# Mutations in a nanobody designed against a Bifidobacterium exonuclease domain-containing protein

The binder covers a surface made of the target's N-terminal loop, a second loop that leads into a strand, and neighboring helices. The target is an exonuclease domain-containing protein from Bifidobacterium, possibly a single domain of it, and the binder is a 121-residue nanobody. All structures and mutational effects come from computation, not from experiment.

Target sequence: MAARRSGDPRRLDPLSGRFTDYIVIDTETTGLSVRKGARLIEIGAVKIHNDELVDEFDQLINPFEHVPSRITGLTGIDDGMLLGKPDVREAMDEFARWCSDTAVVMAHNASFDMSFLDNAVQLAYSERDARFAHHFVDTLDLSRRLHPEKRSHKVSTLIVDYHIADMEEHRALSDARQEWMLYRAMRDEAELLGML

Starting nanobody sequence: QVQLQESGGGLVQPGGSLRLSCAASGRTDNILSMSWFRQAPGKEREFVATAIWSTGSTFYADSVQGRFTVSRDNAKNTVYLQMNSLKPEDTAVYYCAIIELLGFFVGFDYWGQGTQVTVSS

Structure prediction before any mutation:
């Protein structure tokens, strides 16, 4: 490694451009930390081309381990639902083909989703240094830049504030759609304020 | 492995210009992007600019928008950073980074050793 402490070269400034071609990703996991053994169990994504939704992706992934009861309570995903679903290698191969040549992804608190996608790639290909090879924009960062005075930048707060929905559904595709609508609302606000 | 060679740093007066270069060599079959970051003393490394290799799309940090221009030469696997209207706060070590693809979504990132830019009277 040529540098000691470095930023992620995949990270893009959310105000560096008006993005019209991208993928919005949301993930469900067995816990909050890859380091503590949590694993990816669902990928939901929407693909945006020319500022329009053109495709959706939703894949449950068998982690070959028990899903904690708290996660089942939150997401509705249990061991039975994951039985017979693709393993991480099959799921990541399919997701990569679906992403195709779209180079930019978006997520809210993107470090979370990217850490699980990186781990999935590393497990899928037995390659410790491999990364999920997309640039990313963090909509949490965008929210903080627009409204540094807000006490909460959580999706559950922002979807209400921007009149998108009353609550999150805690399933990956549904949440990815909400995050897409949230990005558009915040991007339009940033343009109106002269920040784009 | 990929090897990055940065050049073009130096000392310049406020309002001046510099052009940085970063050439990639070695295994460079499939470049997603090449980027510039910088790190001032006592600060965290921060994003400056990115060039997407396939499309030529460029993205900039807010602090450099309108003053810096990133460009690429696909034939030479080289990214450039033209820095105009330089200010003392642009003083930093500038790092080149490359994201190289191995397959559609498996990638590796590599960093250069950096080149010093000093903007001082």
């Amino acid at each position: 490694m040529a540098a000691r402490r470095s930023g992620d070269p995949r990270r893009l400034d959310p105000l560096s451009g008006r993005f019209t071609d991208y993928i919005v990703i949301d993930t469900e996991t067995t816990g909050l930390s890859v380091r503590k053994g949590a694993r990816l169990i669902e990928i939901g994504a929407v693909k945006i081309h020319n500022d329009e939704l053109v495709d959706e992706f939703d894949q449950l992934i068998n982690p070959f381990e028990h899903v904690p009861s708290r996660i089942t309570g939150l997401t509705g995903i249990d061991d039975g639902m994951l039985l017979g679903k693709p393993d991480v290698r099959e799921a990541m191969d399919e997701f990569a083909r679906w992403c195709s040549d779209t180079a930019v992804v978006m997520a809210h608190n993107a470090s979370f989703d990217m850490s699980f996608l990186d781990n999935a790639v590393q497990l899928a290909y037995s390659e410790r240094d491999a990364r999920f090879a997309h640039h990313f924009v963090d909509t949490l960062d965008l929210s903080r830049r627009l409204h540094p005075e807000k006490r909460s930048h959580k999706v559950s707060t922002l979807i209400v504030d921007y009149h998108i929905a009353d609550m999150e559904e805690h399933r990956a595709l549904s949440d990815a759609r909400q995050e897409w609508m949230l990005y558009r609302a915040m991007r339009d606000e940033a343009e109106l304020l002269g920040m784009l | 492995q990929v090897q990055l060679q940065e050049s073009g740093g130096g000392l310049v007066q406020p309002g001046g210009s510099l052009r940085l270069s970063c050439a990639a060599s070695g295994r460079t079959d499939n470049i997603l992007s090449m980027s510039w970051f910088r790190q001032a003393p006592g600060k965290e490394r921060e994003f400056v600019a990115t060039a997407i290799w396939s499309t030529g799309s460029t993205f900039y940090a807010d602090s450099v928008q309108g003053r810096f221009t990133v460009s690429r030469d696909n034939a030479k696997n080289t990214v450039y950073l033209q820095m105009n209207s330089l200010k003392p706060e642009d003083t930093a070590v500038y790092y080149c980074a490359i994201i190289e693809l191995l397959g559609f979504f498996v990638g590796f990132d590599y960093w250069g050793q950096g080149t010093q830019v000093t903007v001082s009277s």

Numbering is sequential along each chain and follows no antibody scheme. In the starting model, the nanobody's framework lies against the target's N-terminal loop, CDR1 and CDR2 meet target His135, and CDR3 forms backbone hydrogen bonds with target Arg131 and Ala133. All mutations are in the nanobody, and each mutant is compared with the parent sequence, meaning the best design up to that point.

## Leucine 32 to phenylalanine

With phenylalanine at this CDR1 position, predicted affinity increases. Leu32 packs only on target His135, whereas Phe32 also reaches target Ala103, Ala133 and His134. The broader ring probably covers this patch of alanines and histidines more fully. The mutant becomes the parent sequence.

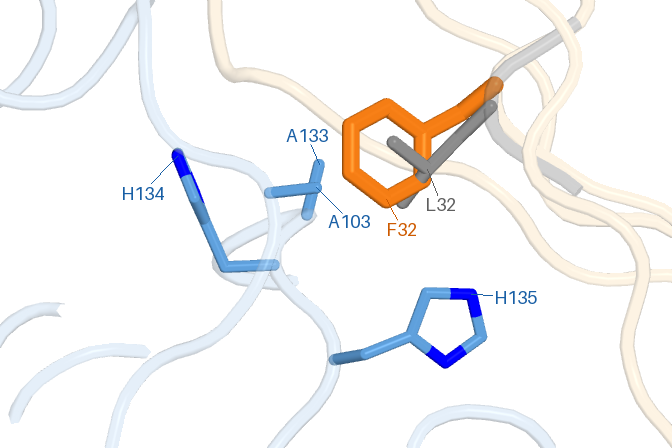
Leucine 32 to phenylalanine beside target Ala103, Ala133, His134 and His135, with the old side chain gray, the new one orange and target residues blue. Here and below, any dashes link polar atoms that lie close in one sampled model; the text goes by what most predictions agree on, which may be fewer bonds.

## Isoleucine 52 to tyrosine

Tyrosine at this CDR2 position gives a large predicted loss. Ile52 packs on target Ala103 and His135, but the mutant cannot be placed on the target with confidence. A long, rigid ring may suit this spot less well than a compact aliphatic group. Ile52 stays.

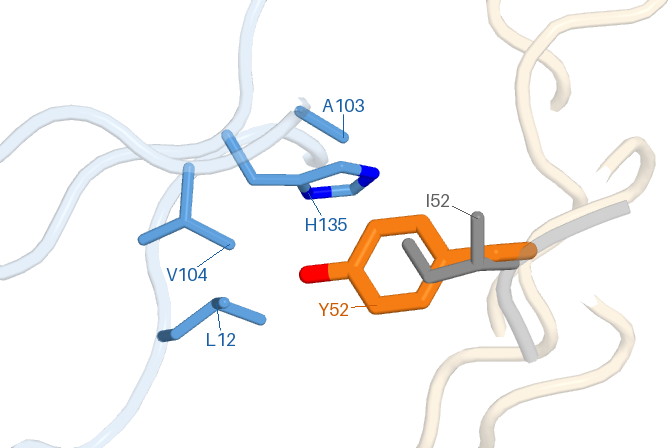
Isoleucine 52 to tyrosine near target Leu12, Ala103, Val104 and His135.

## Phenylalanine 108 to tyrosine

Adding a hydroxyl to this CDR3 ring leaves predicted affinity essentially unchanged. Tyr108 keeps the packing on target Asp129 and Ala130 and adds a hydrogen bond to target Glu127. That bond may merely replace bonds to water. The parent sequence keeps Phe108.

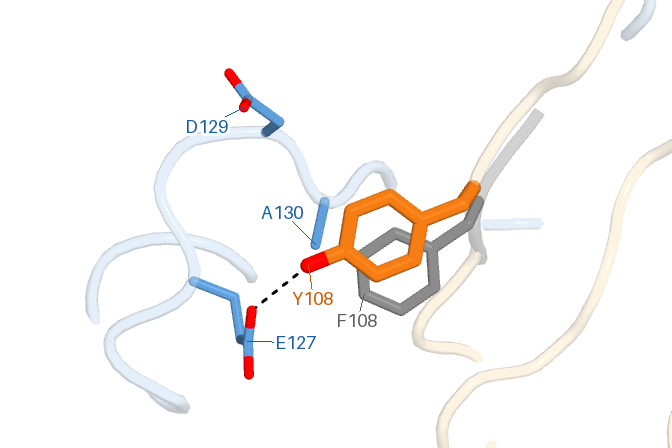
Phenylalanine 108 to tyrosine with target Glu127, Asp129 and Ala130.

## Serine 33 to valine and serine 35 to histidine

This CDR1 double mutant ranks far lower. In the parent sequence, Ser33 hydrogen-bonds to target His135 and packs on it, while Ser35 only grazes target Pro9 and His135. The mutant has no reliable modelled position. Valine lacks the hydroxyl and histidine needs more room, so either could be responsible. Both serines remain.

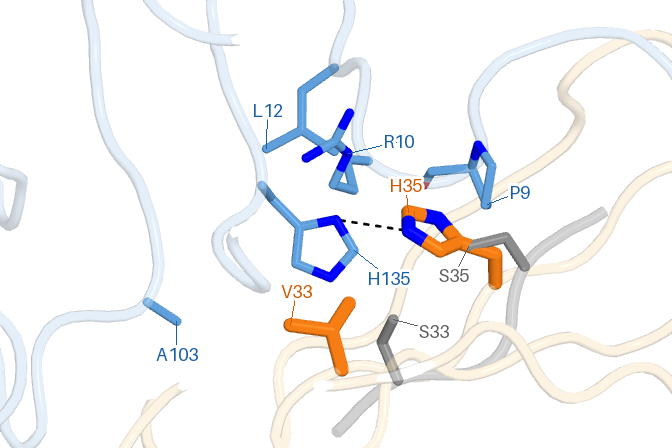
Serine 33 to valine and serine 35 to histidine near target Pro9, Arg10 and His135.

## Phenylalanine 32 to serine and phenylalanine 108 to histidine

Together, these mutations are predicted to weaken binding. Ser32 makes no lasting target contact, giving up the ring's packing on target Ala103, Ala133, His134 and His135. His108 still rests on target Asp129 and Ala130. The contacts point toward position 32, though the effects are not separated, and neither mutation is kept.

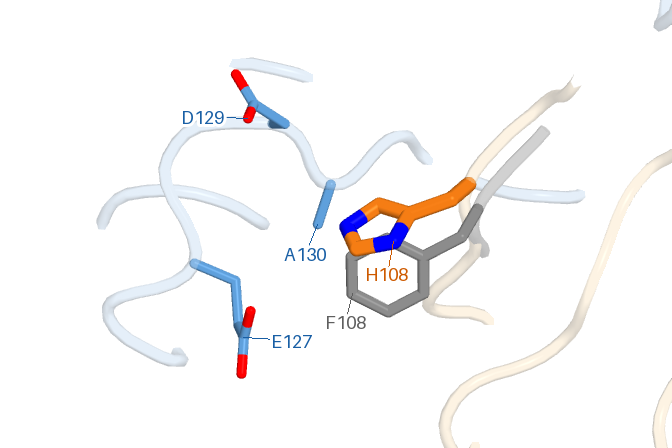
Phenylalanine 108 to histidine with target Glu127, Asp129 and Ala130.

## Threonine 50 to isoleucine and phenylalanine 59 to methionine

With both CDR2 mutations, the nanobody is expected to be a weaker binder. Ile50 packs on target Leu12 and His135, as threonine does. Met59 retains target Leu12 and Phe19 but loses target Val104. A flexible chain may cover this hydrophobic patch less well than a ring, although Ile50 could also contribute. The parent sequence stands.

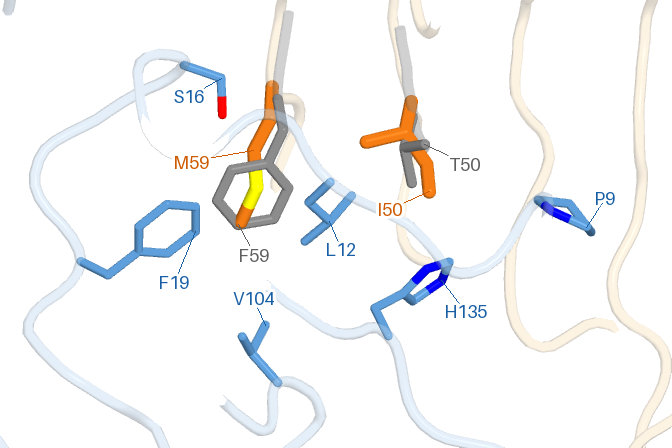
Threonine 50 to isoleucine and phenylalanine 59 to methionine among target Leu12, Phe19, Val104 and His135.

## Isoleucine 99 to arginine and phenylalanine 104 to asparagine

Predicted affinity decreases sharply for this CDR3 pair. Ile99 packs on target Pro9 and Arg10, and Phe104 just brushes target Ser100. No convincing complex emerges for the mutant. Arg99 would put a positive charge near target Arg10, a plausible but unisolated cause. Both mutations are dropped.

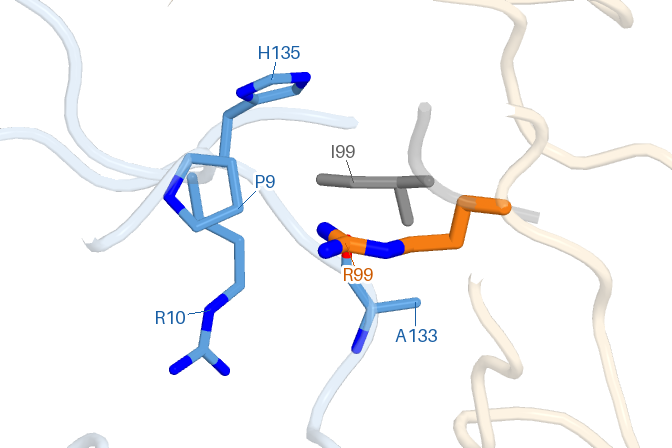
Isoleucine 99 to arginine near target Pro9, Arg10, Ala133 and His135.

## Phenylalanine 59 to tryptophan and glycine 107 to valine

Enlarging these CDR2 and CDR3 residues produces a large predicted loss. In the parent sequence, Phe59 packs on target Leu12, Phe19 and Val104, and Gly107 bonds backbone to backbone with target Arg131. The mutant's placement is uncertain. Tryptophan may crowd its patch, or branched valine may disturb the backbone pairing. Neither is carried forward.

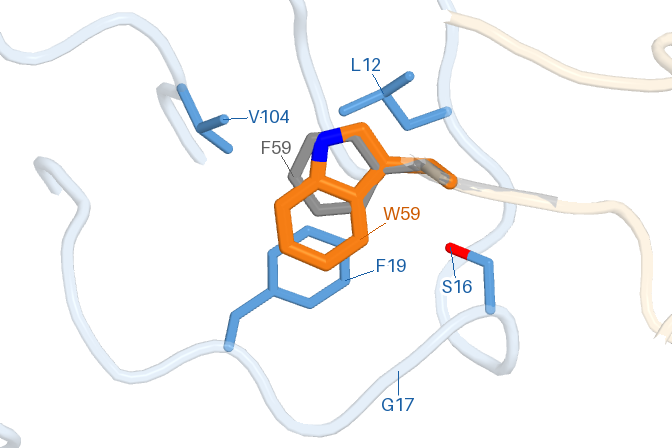
Phenylalanine 59 to tryptophan near target Leu12, Phe19 and Val104.

## Aspartate 109 to glutamate

The mutant with a longer acid at this CDR3 position ranks lower. Glu109 preserves the packing on target Pro9 and the salt bridge with target Arg131, and now packs on that arginine too. However, its carboxylate sits close to target Asp8, and repulsion probably outweighs the added contact. Glutamate is not adopted.

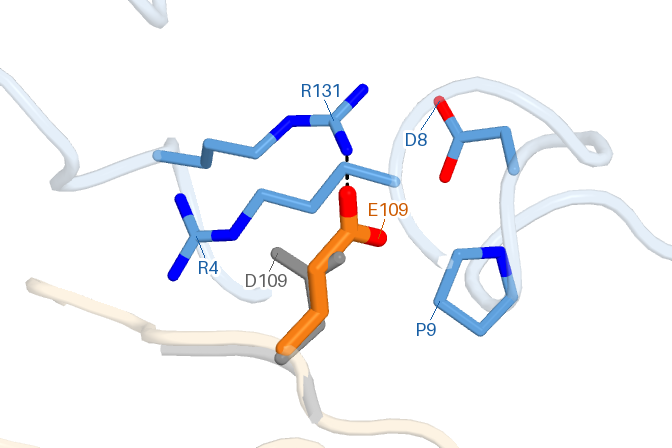
Aspartate 109 to glutamate with target Asp8, Pro9 and Arg131.

## Threonine 50 to glutamine and phenylalanine 105 to asparagine

These two amides, in CDR2 and CDR3, are predicted to weaken binding. Gln50 trades packing on target Leu12 and His135 for a hydrogen bond to the backbone of target Pro9. Asn105 keeps the backbone bond with target Ala133 and bonds to target His134, but loses target Ala96, Val121 and Tyr125. The new polar contacts may not repay the cost of shedding water. The parent sequence is retained.

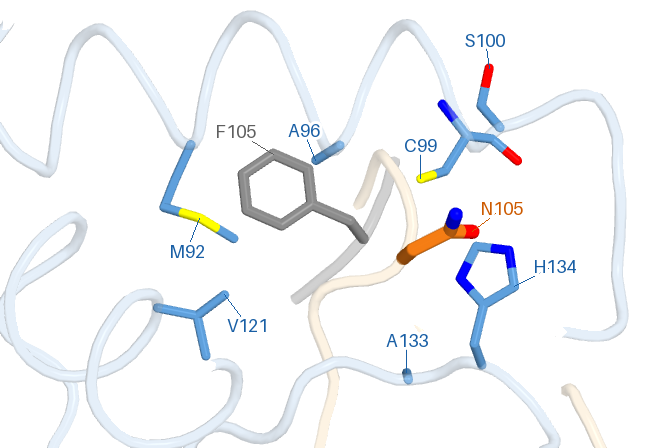
Phenylalanine 105 to asparagine with target Ala96, Val121, Ala133 and His134.

## Phenylalanine 104 to leucine and aspartate 109 to leucine

Two leucines in CDR3 give a large predicted gain. Leu104 packs on target Arg97, whereas Phe104 hardly meets the target. Leu109 gives up the salt bridge but packs on target Pro9, Arg10 and Arg131. It plausibly lies against the arginines' hydrocarbon stems while removing a negative charge from the vicinity of target Asp8. The credit cannot be divided, and both mutations enter the parent sequence.

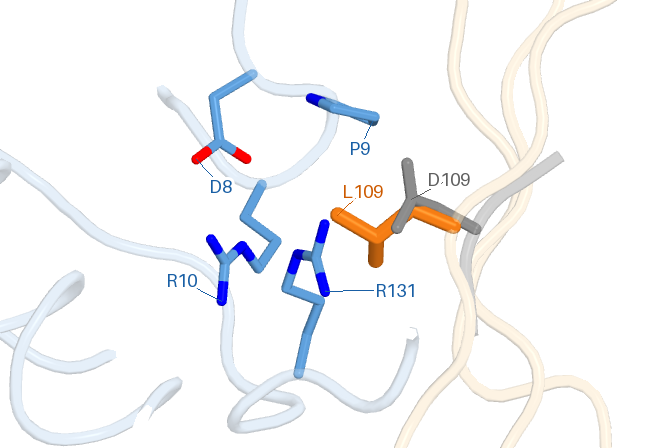
Aspartate 109 to leucine with target Asp8, Pro9, Arg10 and Arg131.

## Glutamate 100 to arginine and phenylalanine 105 to glycine

This CDR3 double mutant is expected to be a stronger binder. Neither Glu100 nor Arg100 contacts the target consistently. Gly105 keeps the backbone bond with target Ala133 but gives up packing on target Ala96, Val121 and Tyr125. Nearby, nanobody Leu104 gains target Ala96 and Phe32 regains target His134. The contacts do not readily explain the result, which could reflect loop relaxation or the altered charge. Both mutations are carried forward.

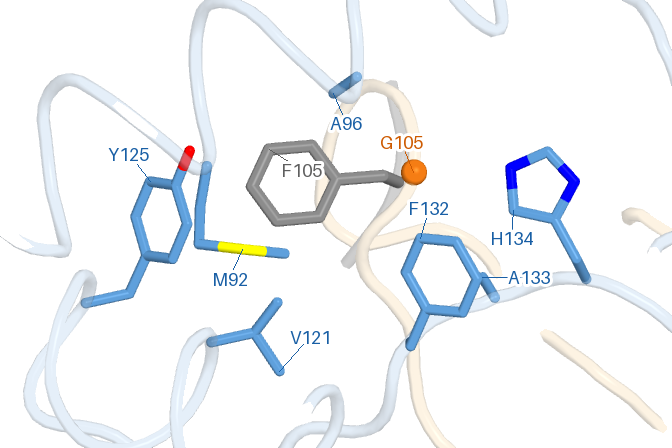
Phenylalanine 105 to glycine with target Ala96, Val121, Tyr125 and Ala133.

## Glycine 105 to phenylalanine and leucine 109 to aspartate

When both starting residues return, predicted affinity decreases greatly. Phe105 packs on target Met92, Ala96, Val121 and Tyr125, which glycine does not. Asp109 recovers its salt bridge with target Arg131, but loses target Arg10 and lies close to target Asp8. As with Glu109, like-charge repulsion is a likely factor, though the ring may share the cost. Gly105 and Leu109 stay.

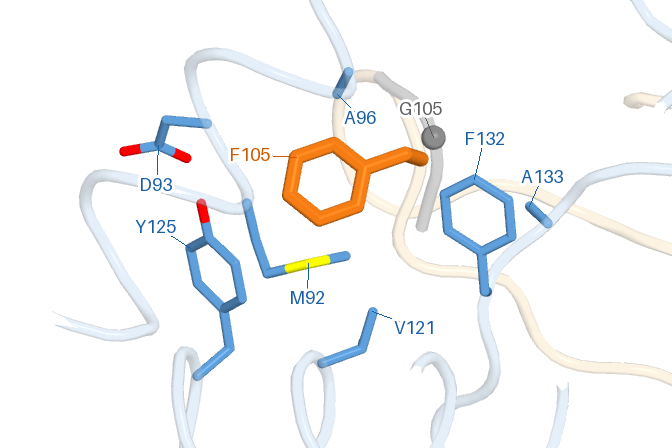
Glycine 105 to phenylalanine with target Met92, Ala96, Val121 and Tyr125.

## Isoleucine 99 to phenylalanine and phenylalanine 108 to leucine

The mutant with this CDR3 pair ranks much lower. Phe99 keeps target Arg10 but exchanges target His135 for Arg131, Phe132 and Ala133, possibly crowding the stretch that pairs with CDR3. Leu108 holds only target Asp129, losing the ring's contacts with target Glu127 and Ala130. Either change could matter, and both are discarded.

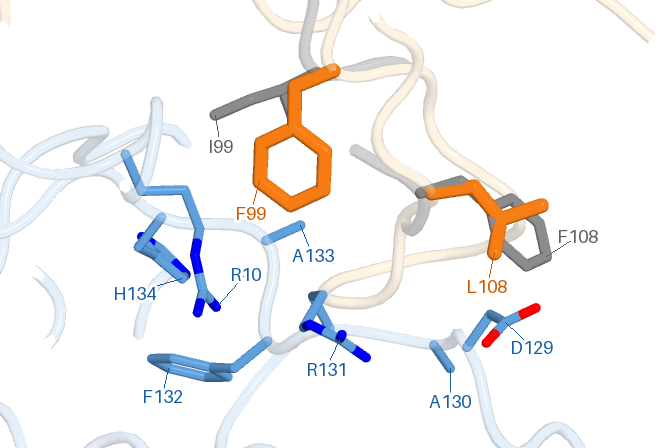
Isoleucine 99 to phenylalanine and phenylalanine 108 to leucine along target Asp129 to His134, with Arg10.

## Isoleucine 52 to tyrosine and leucine 104 to arginine

This combination is predicted to weaken binding considerably. Ile52 now only skims target Ala103 and His135, while Tyr52 packs on target Ala103. Arg104 contacts target Ala96 and Arg97, as leucine does, but brings a positive charge toward the latter. Tyr52 also fared badly alone, so it may account for much of the loss. The parent sequence is unchanged.

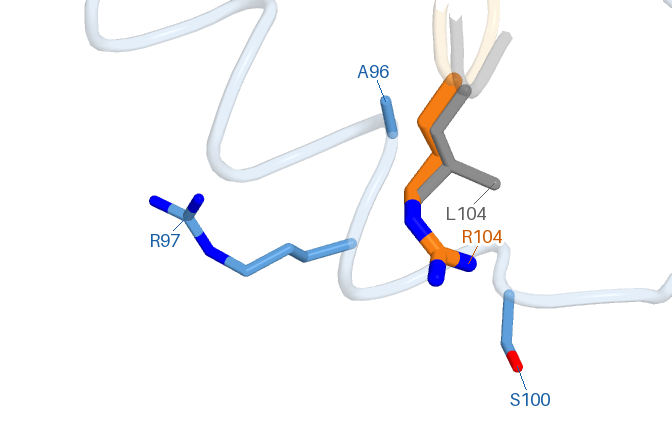
Leucine 104 to arginine with target Ala96, Arg97 and Ser100.

## Isoleucine 99 to phenylalanine and leucine 104 to phenylalanine

Two phenylalanines in CDR3 lead to a large predicted loss. Phe99 again leaves target His135, packing on target Arg10, Arg131 and Ala133. Phe104 adds target Ser100 to the leucine's contacts, while nanobody Thr50 loses target His135 and Phe59 loses target Val104. The extra bulk may unseat other parts of the interface. Neither ring is kept.

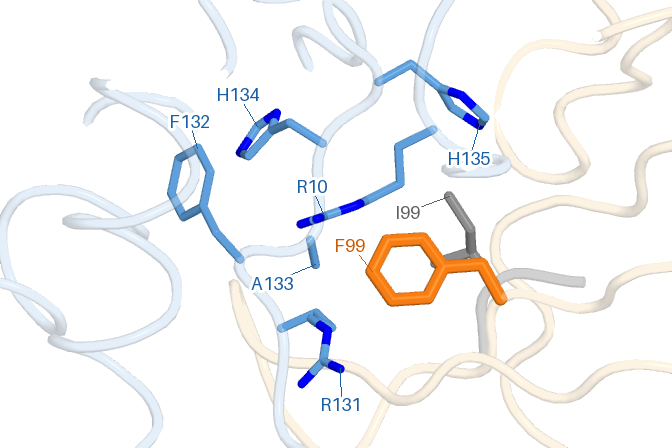
Isoleucine 99 to phenylalanine with target Arg10, Arg131, Ala133 and His135.

## Serine 33 to glutamine and leucine 109 to glycine

With these CDR1 and CDR3 mutations, the nanobody is expected to be a far weaker binder. The model gives no dependable arrangement of the complex. Glutamine may be too long to reproduce the Ser33 hydrogen bond to target His135, and glycine has no side chain to pack on target Pro9, Arg10 and Arg131. Ser33 and Leu109 remain.

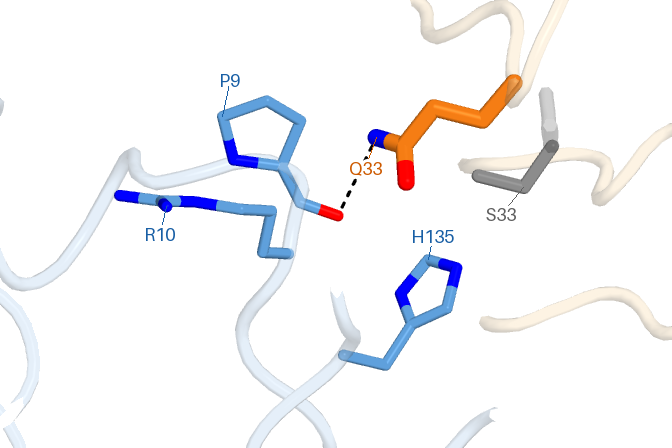
Serine 33 to glutamine near target Pro9, Arg10 and His135.

## Final design and the target's preferences

The best design carries leucine 32 to phenylalanine, glutamate 100 to arginine, phenylalanine 104 to leucine, phenylalanine 105 to glycine and aspartate 109 to leucine. It ranks far higher than the starting nanobody, and its interface is modelled with confidence.

Final sequence: QVQLQESGGGLVQPGGSLRLSCAASGRTDNIFSMSWFRQAPGKEREFVATAIWSTGSTFYADSVQGRFTVSRDNAKNTVYLQMNSLKPEDTAVYYCAIIRLLGLGVGFLYWGQGTQVTVSS

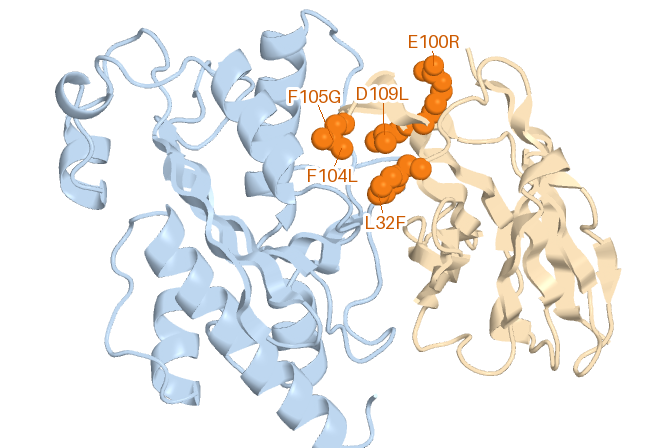
The final complex, with the target pale blue, the nanobody pale orange and side chains that differ from the start as orange spheres.

Around target His135, the predictions favor an aromatic ring at nanobody position 32, a small hydrogen-bonding serine at 33, threonine at 50 and isoleucine at 52 and 99. Phe59 suits target Leu12, Phe19 and Val104, while framework residues Phe37, Arg45, Phe47, Asp62 and Trp111 hold the target's N-terminal loop.

In CDR3, the favored design pairs the backbones of Gly105 and Gly107 with target Ala133 and Arg131, with Val106 on target Val121 and Tyr125. Phenylalanine and tyrosine serve about equally at 108. Leucines at 104 and 109 offer uncharged packing against target arginines. Their benefit, like that of Arg100 and Gly105, is seen only in pairs.

The predictions argue against an acid at 109 near target Asp8 and against tyrosine at 52. Less directly, they disfavor bulky or positive residues at 99 and larger ones at 33. On this surface, an extra hydrogen bond or salt bridge does not by itself ensure a predicted gain.